# Substitutions in a minibinder against bacterial 3-oxoacyl-ACP reductase

The target is a bacterial 3-oxoacyl-ACP reductase.

Target sequence: MPELVATVKSNVGEIDVLVNNAGINMKKDALDVSVEEYENIIKTNQTAVFALTQVAGRSMVTRGSGSVIMISSMGSQYGIPKVVAYTASKSAIEGMTRALAVEWSRAGVRVNCIAPGFIRTAMSSTALDSDPERKIRVLSRTPIGRLGEPSDIAEAALFLASSRAKYITGVVLPVDGGNSIGF

Starting binder: MSFIEEILKALPNAVIMRVSDNAWFVKTPEGLQALIFRRKDGKDPEPDEAAFENALKQFEKVR

Backbone model:
């Protein structure tokens, strides 16, 4: 009896850091997007992220510490054609970041967002290799002149999660090689 | 109740995978992905960078 109760209580993990990402996308002219297709994107990219964030946030707020890092997109930094539902969902994540930061700060919980630029992944490499004109546009608009790596996002997330970021909350941090502010 | 049970209550279709002694990966068929960390003795999170990068690569497979 005591061992089982202690085991159950020790299995209740405390969540100190949550890194949230959801990124289903649909490339389609806005006038052809059905409401159902739009809602499917919102359900995954926005609603499910909130549900998980709420679970983690309840634990963090109760304990008085924690860090939540959301992942948005360049689509919430500037307009990209044919991705209206994706853009809306990622922009909502940025708003959610600010709202939760305000609500949870007195409980010692920070909430921040990373807006990734164009990161070298299997999916993005395939998409850019199949569209050389877009690849040139992406790189020409990225002041650093190269794609980012997954480790660039990871390092930013680790910083935001750490005590070195203790006065940073409610921010949307572009990690994009200057893409969002490039000409 | 463990955070795992609370997550499954909120997201019944989630799959939760332990990726280290202090880190978990959460995934749904619909495309949600998340990393959960616990601090060890109040220290900043110091997950193995290779494990963290590998977990981020799992994000790209869904996107």
């Amino acid at each position: 009896m005591p061992e089982l109760v202690a085991t159950v209580k020790s299995n209740v993990g405390e969540i100190d850091v949550l890194v949230n990402n959801a990124g289903i996308n649909m490339k389609k002219d806005a006038l052809d997007v059905s409401v159902e297709e739009y809602e499917n994107i919102i359900k995954t990219n926005q609603t499910a992220v909130f549900a998980l964030t709420q679970v983690a946030g309840r634990s963090m707020v109760t304990r008085g510490s924690g860090s939540v890092i959301m992942i948005s997109s360049m689509g919430s930094q500037y307009g990209i054609p044919k991705v209206v539902a994706y853009t809306a969902s990622k922009s909502a994540i940025e708003g959610m970041t600010r709202a939760l930061a305000v609500e949870w700060s007195r409980a010692g919980v920070r909430v921040n967002c990373i807006a990734p630029g164009f990161i070298r992944t299997a999916m993005s490499s395939t998409a850019l290799d199949s569209d050389p004109e877009r690849k040139i546009r992406v790189l020409s608009r990225t002041p650093i002149g190269r794609l980012g790596e997954p480790s660039d996002i990871a390092e930013a997330a680790l910083f935001l999660a750490s005590s070195r970021a203790k006065y940073i909350t409610g921010v949307v941090l572009p990690v994009d090689g200057g893409n969002s502010i490039g000409f | 109740m463990s955070f795992i049970e609370e997550i499954l209550k909120a997201l019944p279709n989630a799959v939760i995978m332990r990726v280290s002694d202090n880190a978990w990966f959460v995934k749904t068929p619909e495309g949600l992905q998340a990393l959960i960390f616990r601090r060890k003795d109040g220290k900043d999170p110091e997950p193995d960078e290779a494990a963290f990068e590998n977990a981020l690569k799992q994000f790209e497979k869904v996107r």

All structures and binding effects here are computed predictions, not experimental findings.

## Step 1: F3→V, L11→F, E60→L

What happens when the binder's first helix, the following loop and the second helix change together?

Result: The calculation favors the trio, which becomes the reference. Binder V3 keeps target I15 but releases G13, while F11 extends from target L52 to A48 and A51. Binder E60 had no steady partner, whereas L60 rests on target P150, I153 and A154. Wider nonpolar contact may help, but the pose also shifts and no substitution is isolated.

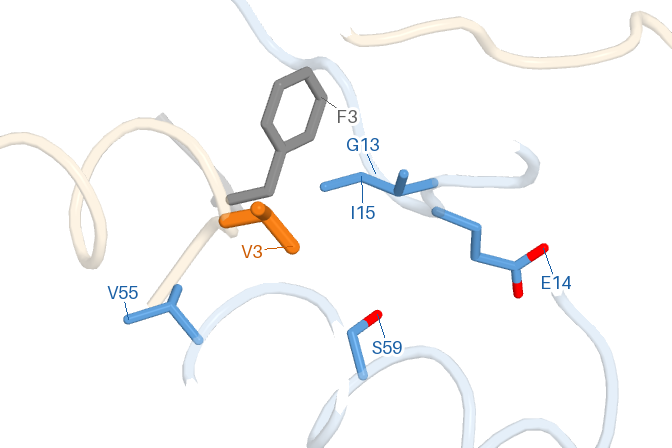
F3→V near target G13 and I15, with the old side chain gray, the new one orange and target residues blue. Dashes in these pictures mark polar contacts in a single prediction; only those that persist from model to model count as bonds in the text.

## Step 2: L56→E

How does an acid fare in the binder's second helix?

Result: It is predicted to be damaging, and the reference stays. Binder L56 lies against target V19, A154 and A157; E56 reaches only P150, and the binder moves. A charged group probably suits that nonpolar patch poorly.

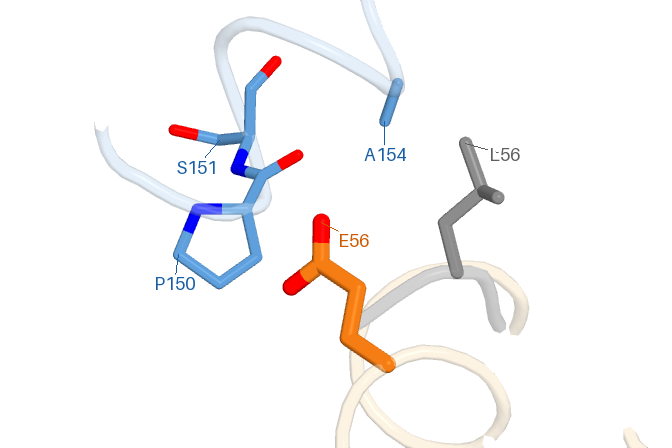
L56→E near target P150, S151 and A154, with the old binder laid onto the new pose.

## Step 3: W24→M, L32→Q, R63→I

What follows from changing two binder strands and the last residue?

Result: A large predicted loss, so none is kept. Binder M24 loses tryptophan's contact with target V12. Q32 hydrogen-bonds to the backbone of target A48 but gives up V49, and I63 touches target N21 as arginine did. Binder E30 also loses its backbone bond to target T44. Reduced hydrophobic packing is a plausible cause.

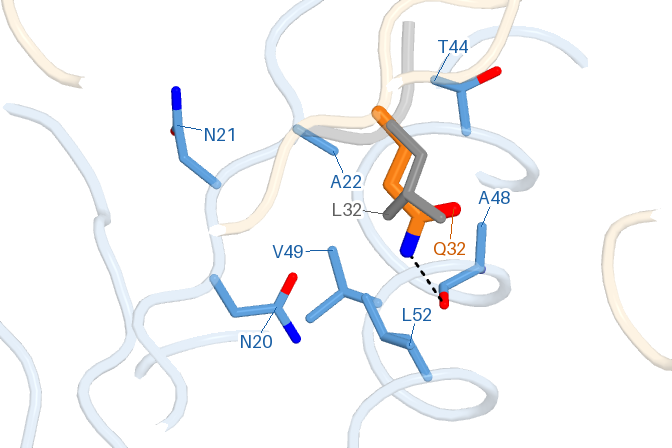
L32→Q among target A22, A48, V49 and L52.

## Step 4: R39→N

What does a shorter, neutral side chain do in the loop after the binder's third strand?

Result: It is expected to enhance affinity and joins the reference. Both residues lie against target D16 and bond to it through their backbone, so these contacts do not explain the gain. Binder E46 newly touches target S162 and S163, perhaps because the loop settles differently.

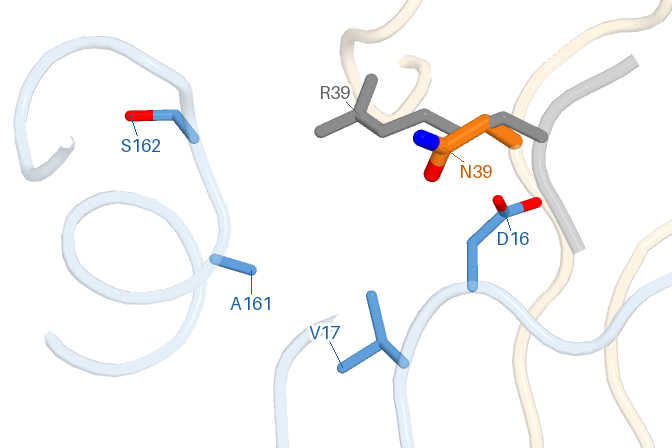
R39→N near target D16 and V17.

## Step 5: R63→Q

What if the binder's last residue loses its charge?

Result: The change is predicted to be tolerated, without benefit, and the reference stands. Binder R63 hydrogen-bonds to the backbone of target G23, while Q63 only grazes N21. That bond seems dispensable.

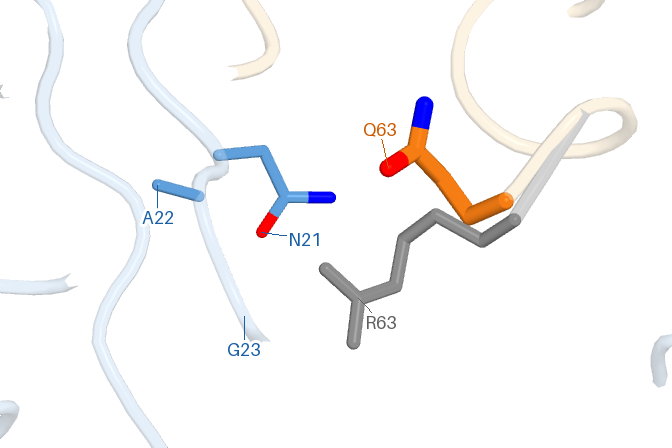
R63→Q near target N21 and G23.

## Step 6: F11→Y, P47→V, F52→M

How do two loop substitutions combine with one in the binder's second helix?

Result: The design is less likely to bind, by the model, and is set aside. Binder Y11 bonds to the backbone of target A48 but leaves L52. Position 47 moves from target A161 to L158 and S162. Binder M52 keeps target V17 and L158 but trades V19 for A161. Either lost phenylalanine contact could matter.

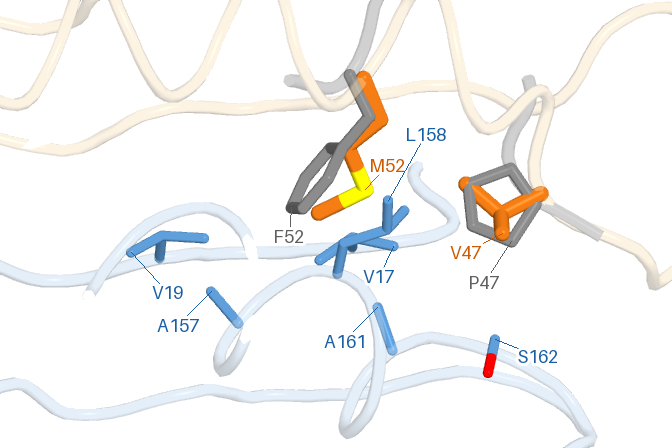
F52→M and P47→V near target V17, V19, L158 and A161.

## Step 7: M17→V, L35→Y, F52→Y

What comes of two strand substitutions and a tyrosine in the binder's second helix?

Result: The calculation strongly disfavors them, leaving the reference unchanged. Binder F52 packs against target V17, V19 and L158, but Y52 has no stable contact. Binder Y35 retains backbone pairing with target V19 yet loses the side-chain packing, and position 17 stays peripheral. Uncovering this hydrophobic surface is probably costly.

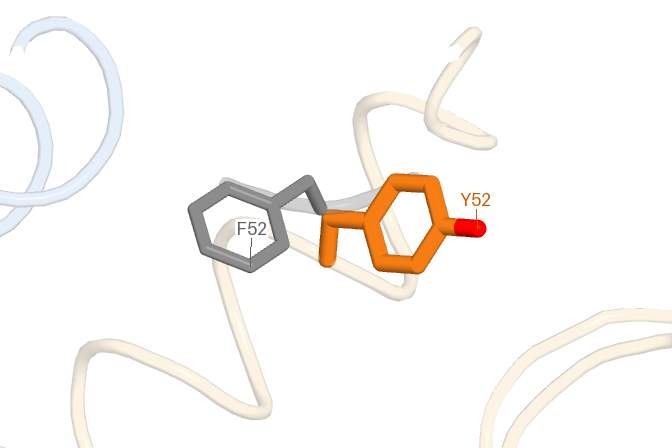
F52→Y with the old binder laid onto the new pose and no target residue close enough to draw.

## Step 8: M17→W, I36→Y, F52→Y

How does the binder fare with aromatic substitutions at these three sites?

Result: The set is expected to reduce affinity sharply and is dropped. Binder W17 merely brushes target V8, and Y36 adds target L18 to I15. Binder Y52 holds only target L158, and binder L35 stops packing on target V19. The added bulk apparently fails to compensate.

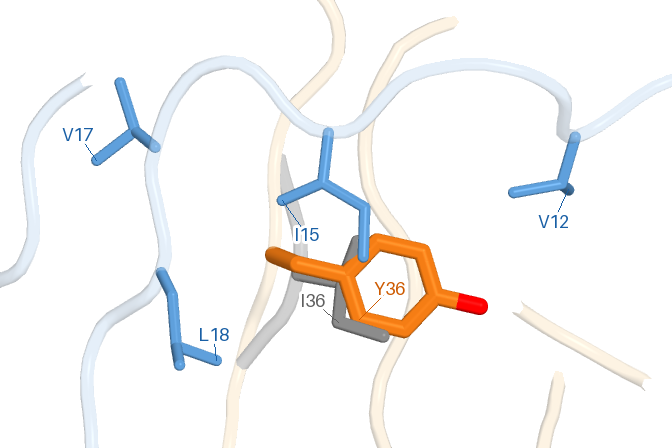
I36→Y near target I15 and L18.

## Step 9: F52→Y

What does the binder's tyrosine 52 do alone?

Result: It brings a predicted loss, so F52 stays. The ring again keeps target L158 but leaves V17 and V19, suggesting that this greasy site has no place for a hydroxyl. The larger losses in steps 7 and 8 probably involve the accompanying substitutions too.

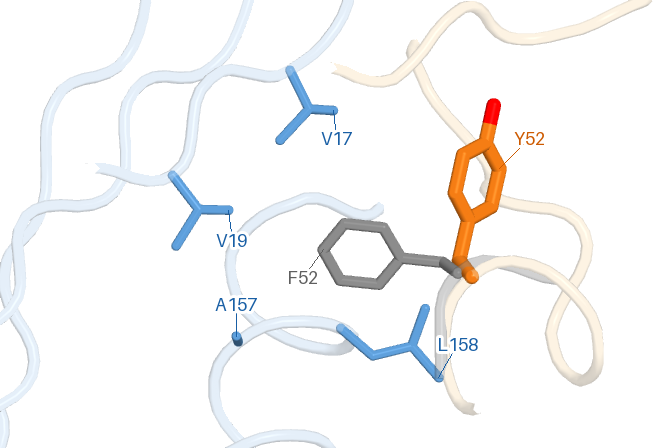
F52→Y near target V17, V19 and L158.

## Step 10: Q33→R

How does arginine fare in the binder's third strand?

Result: The calculation shows no clear preference, and Q33 remains. Both residues pair backbone to backbone with target N21, an interaction that needs no particular side chain.

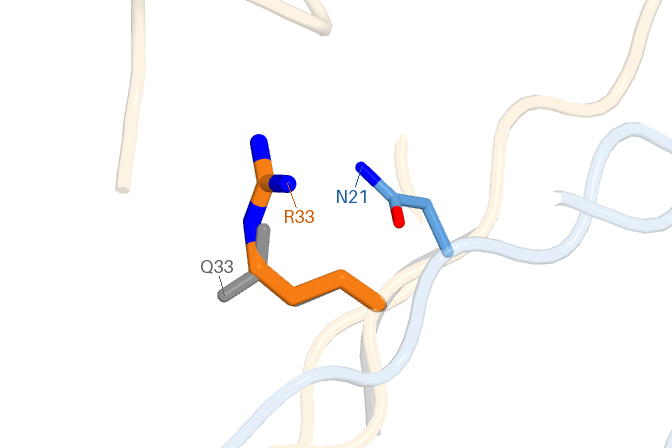
Q33→R beside target N21.

## Step 11: M17→Y

What does a ring do in the binder's first strand?

Result: Predicted binding is about the same, so the reference holds. Binder Y17 packs against target L4, which methionine only skims, but firmer contact with this target loop seems to add little.

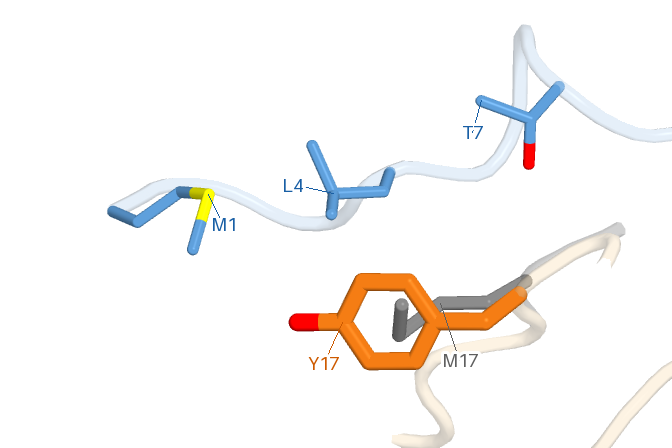
M17→Y near target M1, L4 and T7.

## Step 12: V3→F, F11→L, N39→R

What happens when three binder positions return to their starting residues?

Result: The reversal is disfavored by the calculation and is not adopted. Binder F3 adds target V55 and A56, and R39 forms a salt bridge with target D16. However, L11 gives up target A51, and binder L32 leaves target L52. New contacts do not guarantee a gain; given step 4, restoring arginine may account for some of the loss.

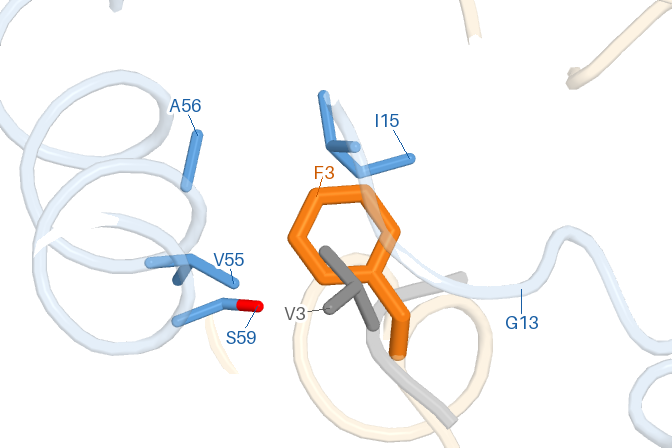
V3→F near target I15, V55 and A56.

## Step 13: E53→K, K61→E, R63→Q

What follows from rearranging charges toward the binder's C-terminus?

Result: The combination is predicted to be advantageous and becomes the reference. Binder E53 sat near the like charge of target E155; K53 forms a salt bridge with it and lies along A154 and L158. Binder E61 gains target T121, while Q63 trades the bond to target G23 for faint contacts. Replacing repulsion with attraction is a likely explanation, though it is not isolated.

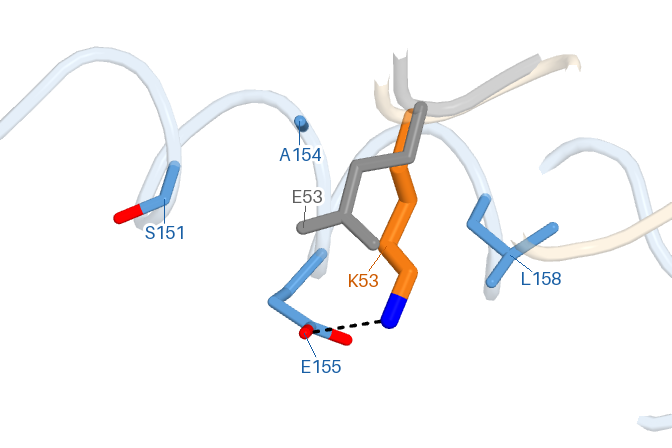
E53→K near target A154, E155 and L158.

## Step 14: N39→T, K53→E, L56→K

What comes of a loop threonine and two charge changes in the binder's second helix?

Result: This design is much less likely to bind, by the model, and is discarded. Binder T39 adds a hydrogen bond to target D16, but E53 loses the salt bridge and all steady contact. Binder K56 leaves target A154 for P150 and S151 as the pose shifts. This echoes step 2, hinting that either charge suits position 56 poorly.

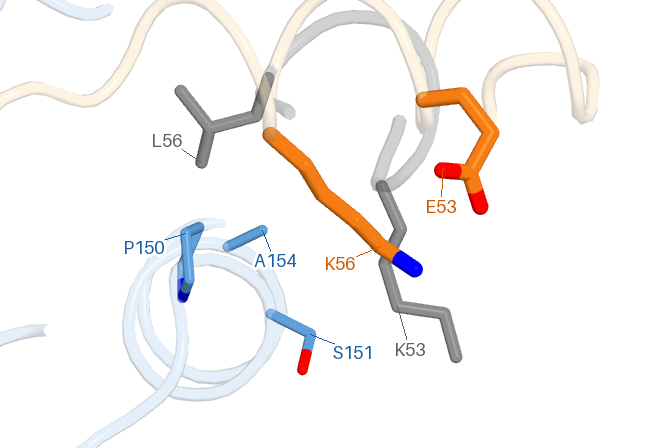
L56→K and K53→E near target P150, S151 and A154, with the old binder laid onto the new pose.

## Step 15: E61→S

How does serine fare near the end of the binder's second helix?

Result: There is neither a clear predicted gain nor a loss, and E61 stays. Binder S61 gives up target T121 and scarcely reaches P150. The T121 contact thus seems minor, which points further toward K53 in step 13.

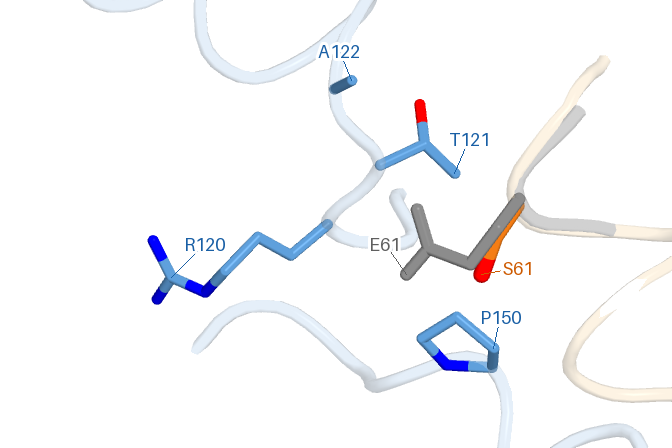
E61→S near target T121 and P150.

## Step 16: V3→L, Q33→S, K57→E

What happens when both binder helices and the third strand change?

Result: The set is predicted to be tolerated but does not replace the reference. Binder L3 adds target G13 and V55, S33 extends backbone bonding to target A22, and E57 touches target P150 and S151 as lysine did. These positions appear permissive, although opposing effects could cancel.

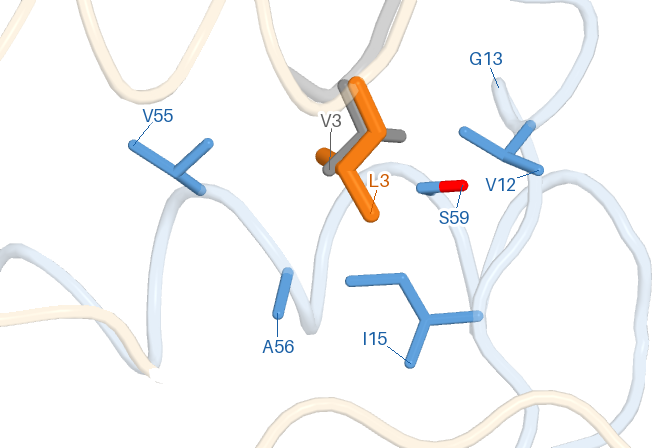
V3→L near target G13, I15 and V55.

## The final design

The best design is the reference from step 13, carrying F3→V, L11→F, R39→N, E53→K, E60→L, K61→E and R63→Q. The calculation strongly favors it over the start and models its interface confidently.

Final binder: MSVIEEILKAFPNAVIMRVSDNAWFVKTPEGLQALIFRNKDGKDPEPDEAAFKNALKQFLEVQ

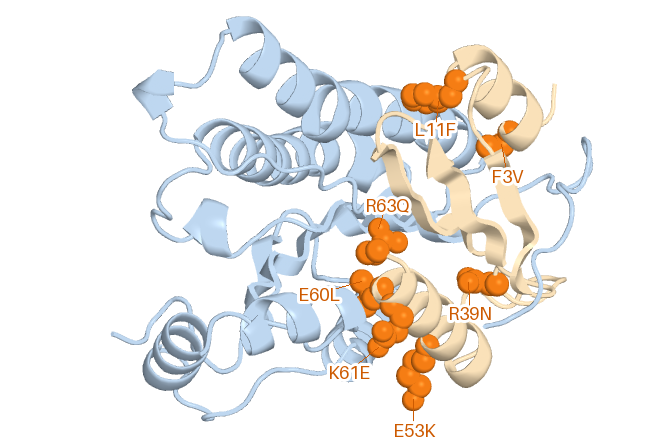
The final complex, with the target pale blue, the binder pale orange and side chains that differ from the start as orange spheres.

## What does this target want from a binder?

The predictions favor a strand whose backbone, at binder positions 33, 35 and 37, pairs with target N21, V19, V17 and D16, with hydrophobic side chains on either side. Binder F52, over target V17 and L158, and L56, against target A154, have the clearest support. Evidence from combined substitutions also favors binder F11 and L32 on the target's A48–L52 helix, W24 at target V12, L35 at target V19, and L60 at target P150 and I153.

Among polar positions, the predictions prefer asparagine to arginine at binder 39 and appear to favor lysine at 53, facing target E155. Binder positions 17, 61 and 63 and the side chain at 33 allow some variation.

They argue against tyrosine at binder 52, charge at 56, probably an acid at 53, and trading nonpolar packing for an extra hydrogen bond.